User: The target is a DUF1353 domain-containing protein from unclassified Caudoviricetes.

Target sequence: MSEFVFAKPKVEFDYTNGTMVLLEDYVTPECTVPKGFRSNGASTGRALQSFYPSFHTYLPAALVHDYMYATGMWSREEADKLFKYNMEVRLKLSWRYYQLMYVAVRVGGESHYKGKK

Starting nanobody, numbered sequentially: QLQLVETGGGLVKPGGSLRLSCVVSGFDIYTLRMAWVRQAPGKELEWVSSIKKFMGSTYYEDSVKGRFTISTDNAKNTLYLQMSSLKPEDTAVYYCARIPSSDPESLYGMDHWGQGTQVTVSS

Folding the sequences together gives this model.
């Protein structure tokens, strides 16, 4: 069985607002993030962008996480756990980075979650 | 593309056992919510069991608790239903399905289905 590998998301970046917009549907095993979805990293916190200068390395995990928060399709706990799994297993980020980002969303993510609590 | 193929159905005497398999292709099942659903002749679809392996949770309809066990083998990307102490009322076509939402019992949220496998429990 082949392990799922993230495609590079096609996005237009708005430098003045720090947001990005998907230019085409982004398909993952758990969901499809639709073309036109706007993400500003609110669910993961803008501070994570300052800590992790290679933003593109975790972008696929952040897009899925922002979408799940925006739609509420998964519970907050489930979305956060998938965020960690995507960074650790699928993107193969180091323990220091994925653990820090996971703690950040567990602690600071509730106010950004738009689904039922 | 996500594809689900059920196997393992057959004819079995009351009190017997069967193991159903659902081979999933296209996506890794570890993070998916998977379910077994059945339809007896002339009846509506009935949710049987669900698993969220990623969250460590399993769920069963009351009439099958203690008799059926849902599980996955992530290396084979396969969902199982181990059925024991089978009764004539368990006779049905059994389907595996994916449930994209958090609700473990929602038939209406299921977006992908297999073709089904027949289980017949008869003397």
């Amino acid at each position: 069985m082949s392990e799922f590998v993230f495609a590079k998301p096609k996005v237009e970046f708005d430098y003045t607002n720090g947001t990005m917009v998907l230019l085409e549907d982004y398909v993952t095993p758990e969901c499809t993030v639709p073309k036109g979805f706007r993400s500003n990293g609110a669910s993961t916190g803008r501070a994570l962008q300052s800590f992790y200068p290679s933003f593109h390395t975790y972008l696929p995990a952040a897009l899925v996480h922002d979408y799940m928060y925006a739609t509420g399709m998964w519970s907050r706990e489930e979305a956060d756990k998938l965020f960690k799994y995507n960074m650790e297993v699928r993107l193969k980020l180091s323990w220091r980075y994925y653990q820090l980002m996971y703690v950040a969303v567990r602690v600071g993510g509730e106010s950004h979650y738009k689904g039922k609590k | 593309q996500l594809q689900l193929v059920e196997t393992g159905g057959g004819l079995v005497k009351p009190g017997g056992s069967l193991r159903l398999s659902c081979v999933v292709s296209g996506f890794d099942i570890y993070t998916l919510r998977m379910a077994w659903v059945r339809q007896a002749p002339g009846k509506e679809l009935e949710w049987v069991s669900s698993i969220k392996k990623f969250m460590g949770s399993t769920y069963y309809e009351d009439s099958v608790k203690g008799r059926f066990t849902i599980s996955t083998d992530n290396a084979k990307n396969t969902l199982y239903l181990q059925m024991s102490s089978l009764k004539p009322e368990d006779t049905a076509v059994y389907y595996c399905a994916r449930i994209p939402s958090s609700d473990p019992e929602s038939l209406y949220g299921m977006d992908h289905w297999g073709q089904g496998t027949q289980v017949t429990v008869s003397s």

Reply: All structures and binding effects here come from computed models of the complex, not from measurements.

User: The first candidate makes T31H, M55K and S101M in the binder. What happens?

Reply: T31 hydrogen-bonds to target E30 and R90, M55 lies against target E77, E78 and K81, and S101 grazes target M73. A large loss is predicted. No reliable pose emerges, so the cause is unclear.

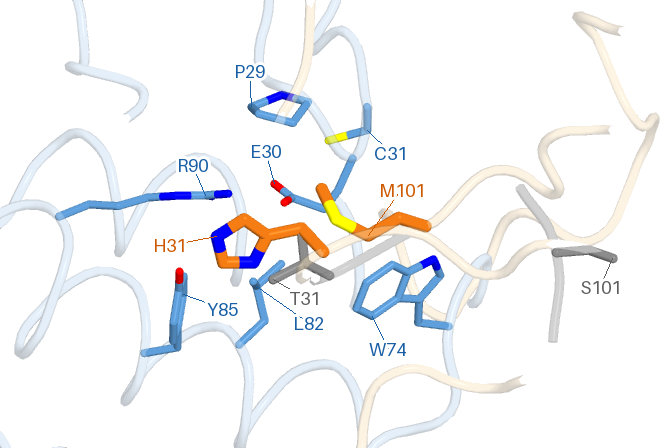
T31H and S101M overlaid on the earlier pose near target E30, W74 and R90, with old side chains gray, new ones orange and target residues blue. The close-ups each come from a single predicted structure, whose polar contacts are dashed; the text goes by what most predictions agree on, which may be fewer bonds.

User: What about F54L in CDR2?

Reply: F54 touches target K81, L82 and Y85. The substitution is expected to help, and this becomes the current lead. Leucine keeps the K81 and L82 contacts, perhaps fitting this helix more easily than a rigid ring.

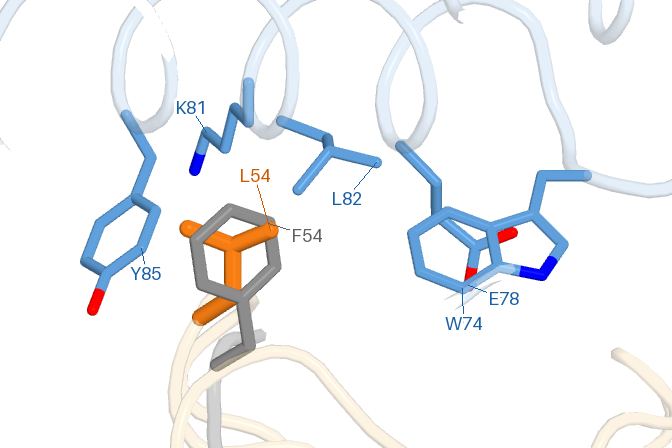
F54L beside target K81, L82 and Y85.

User: And L54G with S102T?

Reply: L54 rests on target K81 and L82, while S102 brushes target M73 and E78. The pair is predicted to bind far worse, with no dependable placement. Removing leucine's nonpolar surface may be responsible, though S102T could contribute.

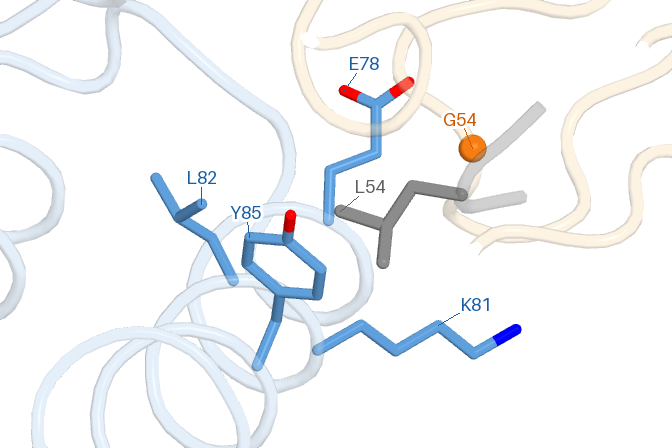
L54G near target E78, K81, L82 and Y85.

User: How does Y30F in CDR1 fare?

Reply: Y30 leans on target Y85. Predicted binding is about unchanged, so the current lead stays. Phenylalanine keeps that contact, suggesting the hydroxyl matters little.

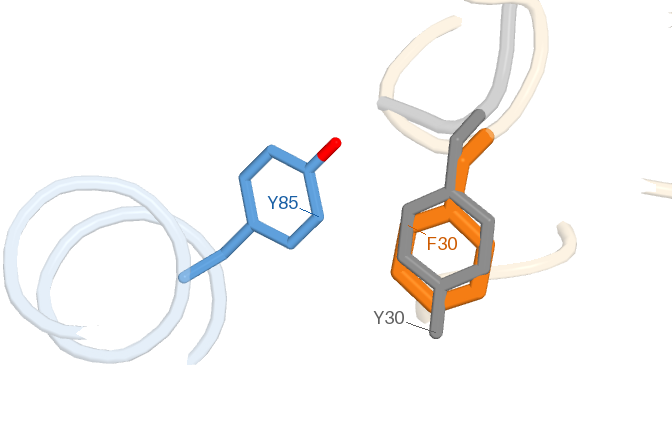
Y30F beside target Y85.

User: What does P100L in CDR3 do?

Reply: P100 only just reaches target W74. The substitution is expected to hurt badly. Leucine skims target E30, M73 and W74, so it may give up proline's rigidity without finding a snug fit in this design.

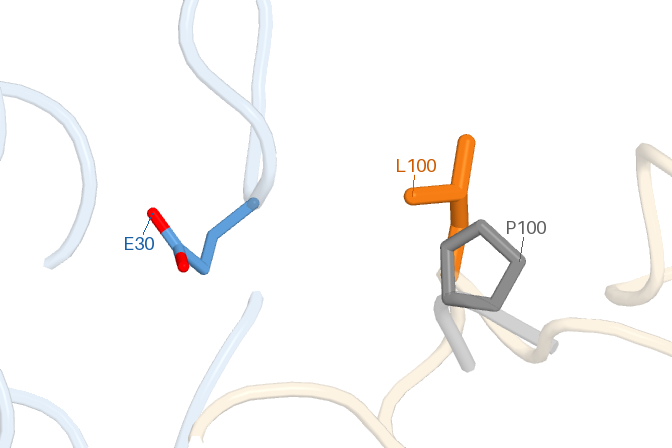
P100L near target E30.

User: Suppose Y30F comes with L32V?

Reply: Y30 contacts target Y85, and L32 contacts target E30. This is a predicted loss. F30 still meets Y85, but V32 makes no lasting contact. Since Y30F alone is neutral, the shorter valine is the likely cause.

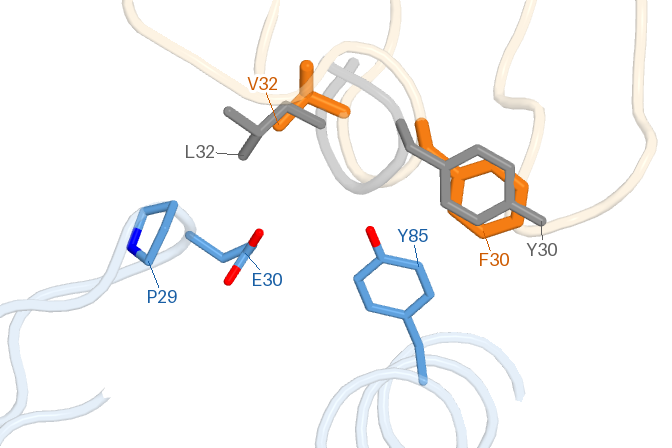
L32V and Y30F with target P29, E30 and Y85.

User: What about G26I, T31V and R98Q?

Reply: G26 and R98 lightly touch target S2 and P29 respectively, and T31 hydrogen-bonds to target E30. The predicted loss is large. V31 preserves the packing but cannot form that bond, while I26 and Q98 lack steady contacts. The missing hydroxyl is a plausible cause, though it is not isolated.

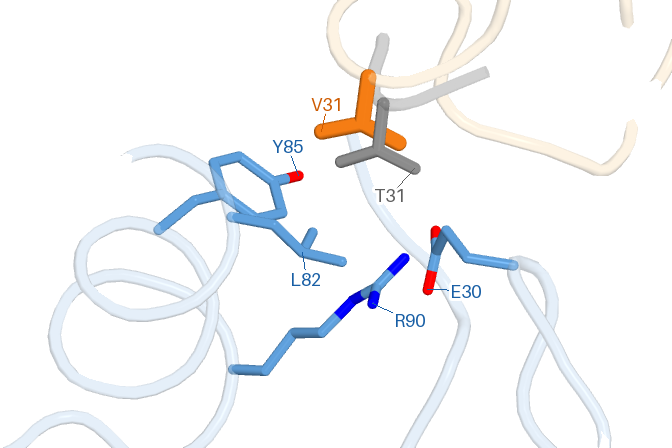
T31V among target E30, L82, Y85 and R90.

User: And Y30A with K52T?

Reply: Y30 sits against target Y85, and K52 forms a salt bridge with target E78. Together these substitutions are expected to hurt greatly. The pose is uncertain, possibly because shortening both side chains removes two anchors.

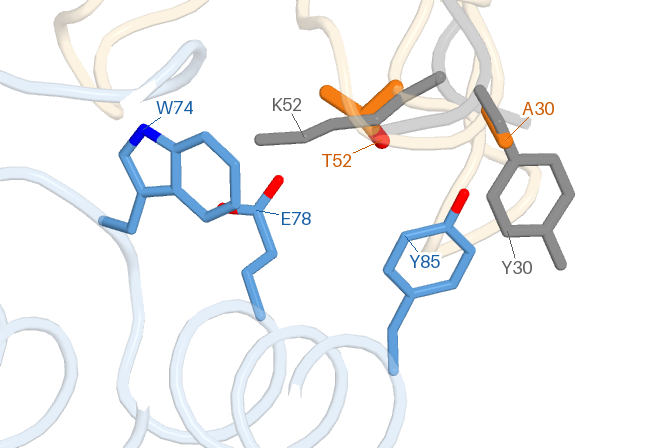
K52T and Y30A near target W74, E78 and Y85.

User: How about R33K with K52L?

Reply: R33 has no stable target partner, while K52 pairs with target E78. The candidate is predicted to bind better and becomes the current lead. K33 takes over the salt bridge, L52 lies against E78, and both reach target W74. The pair seems to preserve the charge match while adding nonpolar contact.

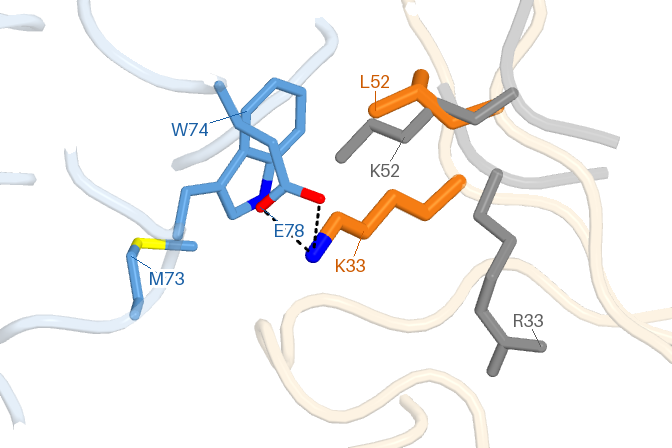
K52L and R33K beside target M73, W74 and E78.

User: What follows from L52A, M55R and S101M?

Reply: L52 contacts target W74 and E78, M55 spans target E77, E78 and K81, and S101 brushes target M73. Binding is predicted to be much worse, and no trustworthy pose results. Lost hydrophobic packing in CDR2 could explain it, but the effects cannot be separated.

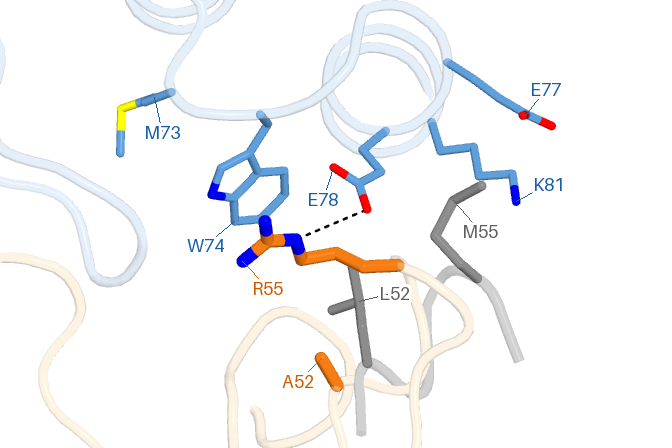
M55R and L52A near target W74, E77, E78 and K81.

User: And Y30V with S102V?

Reply: Y30 meets target Y85. S102 touches target W74 and shares a backbone hydrogen bond with target M73. The pair is expected to hurt. Both valines still touch the target, but the backbone bonds from binder positions 100 and 102 disappear. Branched V102 may shift CDR3, though losing the ring at 30 could also matter.

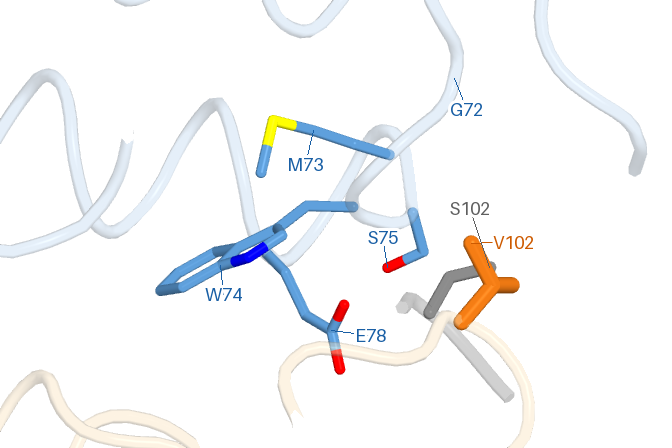
S102V beside target G72, M73, W74 and S75.

User: What about G26H and F27I?

Reply: G26 has no regular contact, and F27 rests on target P29. The prediction is essentially level, so neither is kept. H26 adds a backbone hydrogen bond to target S2 without evident benefit, and I27 still covers P29, apparently an adequate nonpolar replacement.

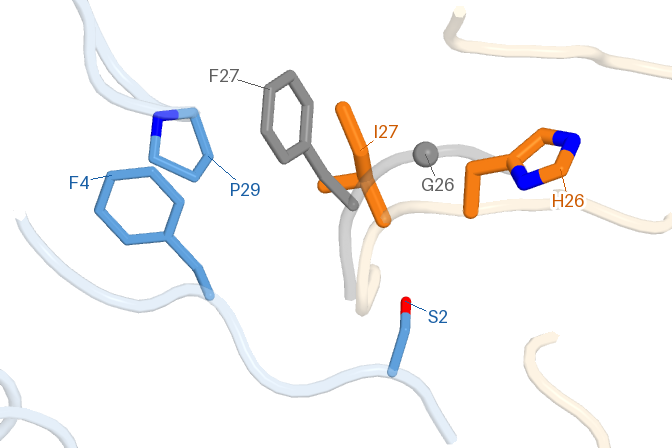
F27I and G26H near target S2, F4 and P29.

User: How do G26A, D28S and P100L fare together?

Reply: G26 lacks a steady partner, D28 grazes target Y85, and P100 makes a backbone hydrogen bond to target W74. This is a predicted gain, and all three enter the current lead. A26 and S28 brush target M1, while L100 keeps the bond and settles against target M73. Given the earlier predicted loss from P100L, its value probably depends on context, perhaps on binder K33 and L52. The CDR1 substitutions may also supply the gain.

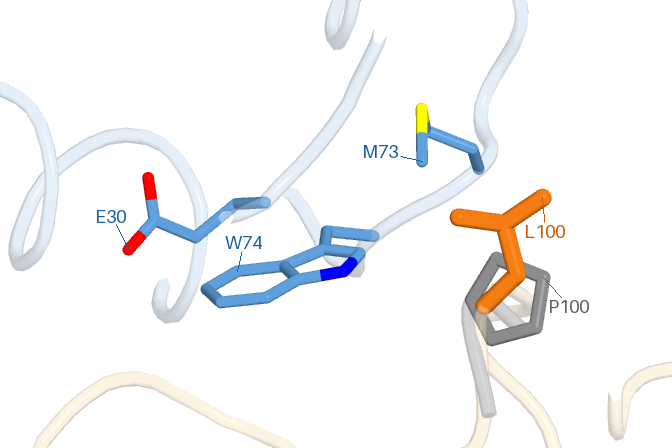
P100L with target E30, M73 and W74.

User: What happens with L54F and M55I?

Reply: L54 contacts target K81, L82 and Y85, and M55 runs along target E77, E78 and K81. The candidate is predicted to bind worse. F54 trades target Y85 for W74, I55 misses E77, and binder L100 loses its backbone bond. Leucine again appears to suit position 54 better, although isoleucine's shorter reach may contribute.

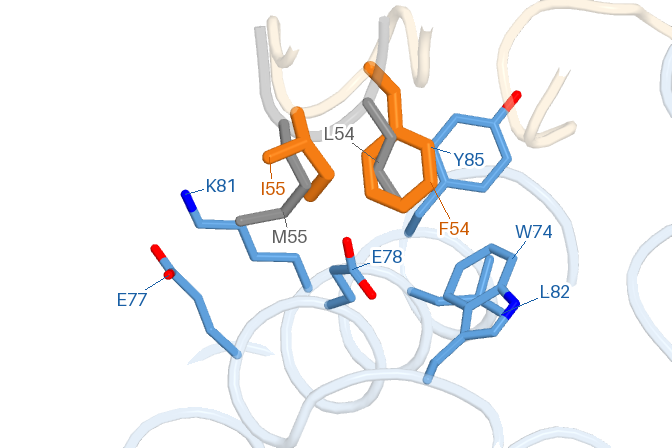
L54F and M55I near target W74, E77, K81 and Y85.

User: And Y30I with L52R?

Reply: Y30 touches target Y85, and L52 touches target W74 and E78. A large predicted loss follows. I30 retains Y85, while R52 forms a salt bridge with E78 but leaves W74. Binder L32 and L100 also lose packing. With binder K33 already serving E78, another positive charge may be a poor exchange for nonpolar contact, though Y30I could share the blame.

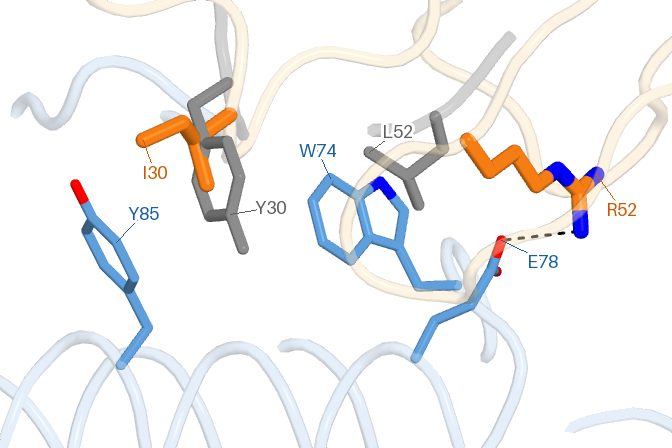
L52R and Y30I beside target W74, E78 and Y85.

User: What does S28G do?

Reply: S28 makes glancing contact with target M1. No real change is predicted, and the current lead stands. Glycine touches M1 just as lightly, suggesting the serine side chain adds little.

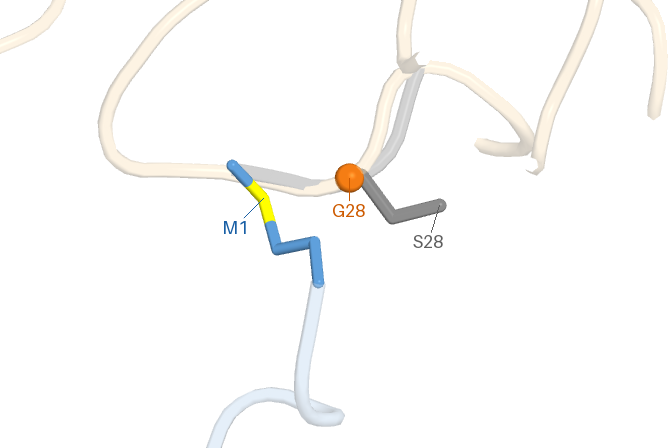
S28G near target M1.

User: Which design is best overall?

Reply: The current lead, carrying G26A, D28S, R33K, K52L, F54L and P100L, is predicted to bind far better than the start, with a confidently modelled interface.

Its sequence: QLQLVETGGGLVKPGGSLRLSCVVSAFSIYTLKMAWVRQAPGKELEWVSSILKLMGSTYYEDSVKGRFTISTDNAKNTLYLQMSSLKPEDTAVYYCARILSSDPESLYGMDHWGQGTQVTVSS

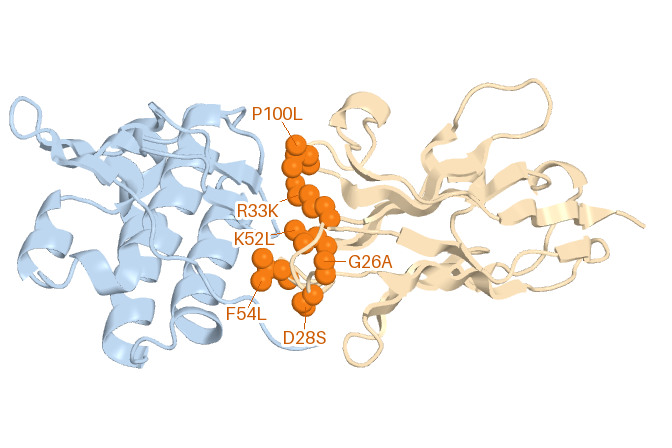
The whole final complex, with the target pale blue, the binder pale orange and side chains that differ from the start as orange spheres.

User: What does this target want from a binder?

Reply: The predictions favor nonpolar packing around a few polar anchors. In CDR1, they favor T31 bonding to target E30 and R90, and K33 pairing with target E78. Around these sit an aromatic residue at 30 against target Y85, and L32 plus a hydrophobic residue at 27 against target P29.

In CDR2, they favor L52 on target W74 and E78, with L54 and M55 along the target helix from E77 to Y85, where even charged side chains offer carbon stems to pack against. In CDR3, they favor R98 bonding to the backbone of target P29, and backbone bonds from positions 100 and 102 to target W74 and M73. Leucine at 100 appears suitable only where it can pack closely.

They argue against valine at 32 and phenylalanine at 54. Less certainly, because those substitutions come in combinations, they discourage removing the hydroxyl at 31, shrinking 30, 52 or 54, branching at 102, and adding positive charge at 55, or at 52 once K33 is present.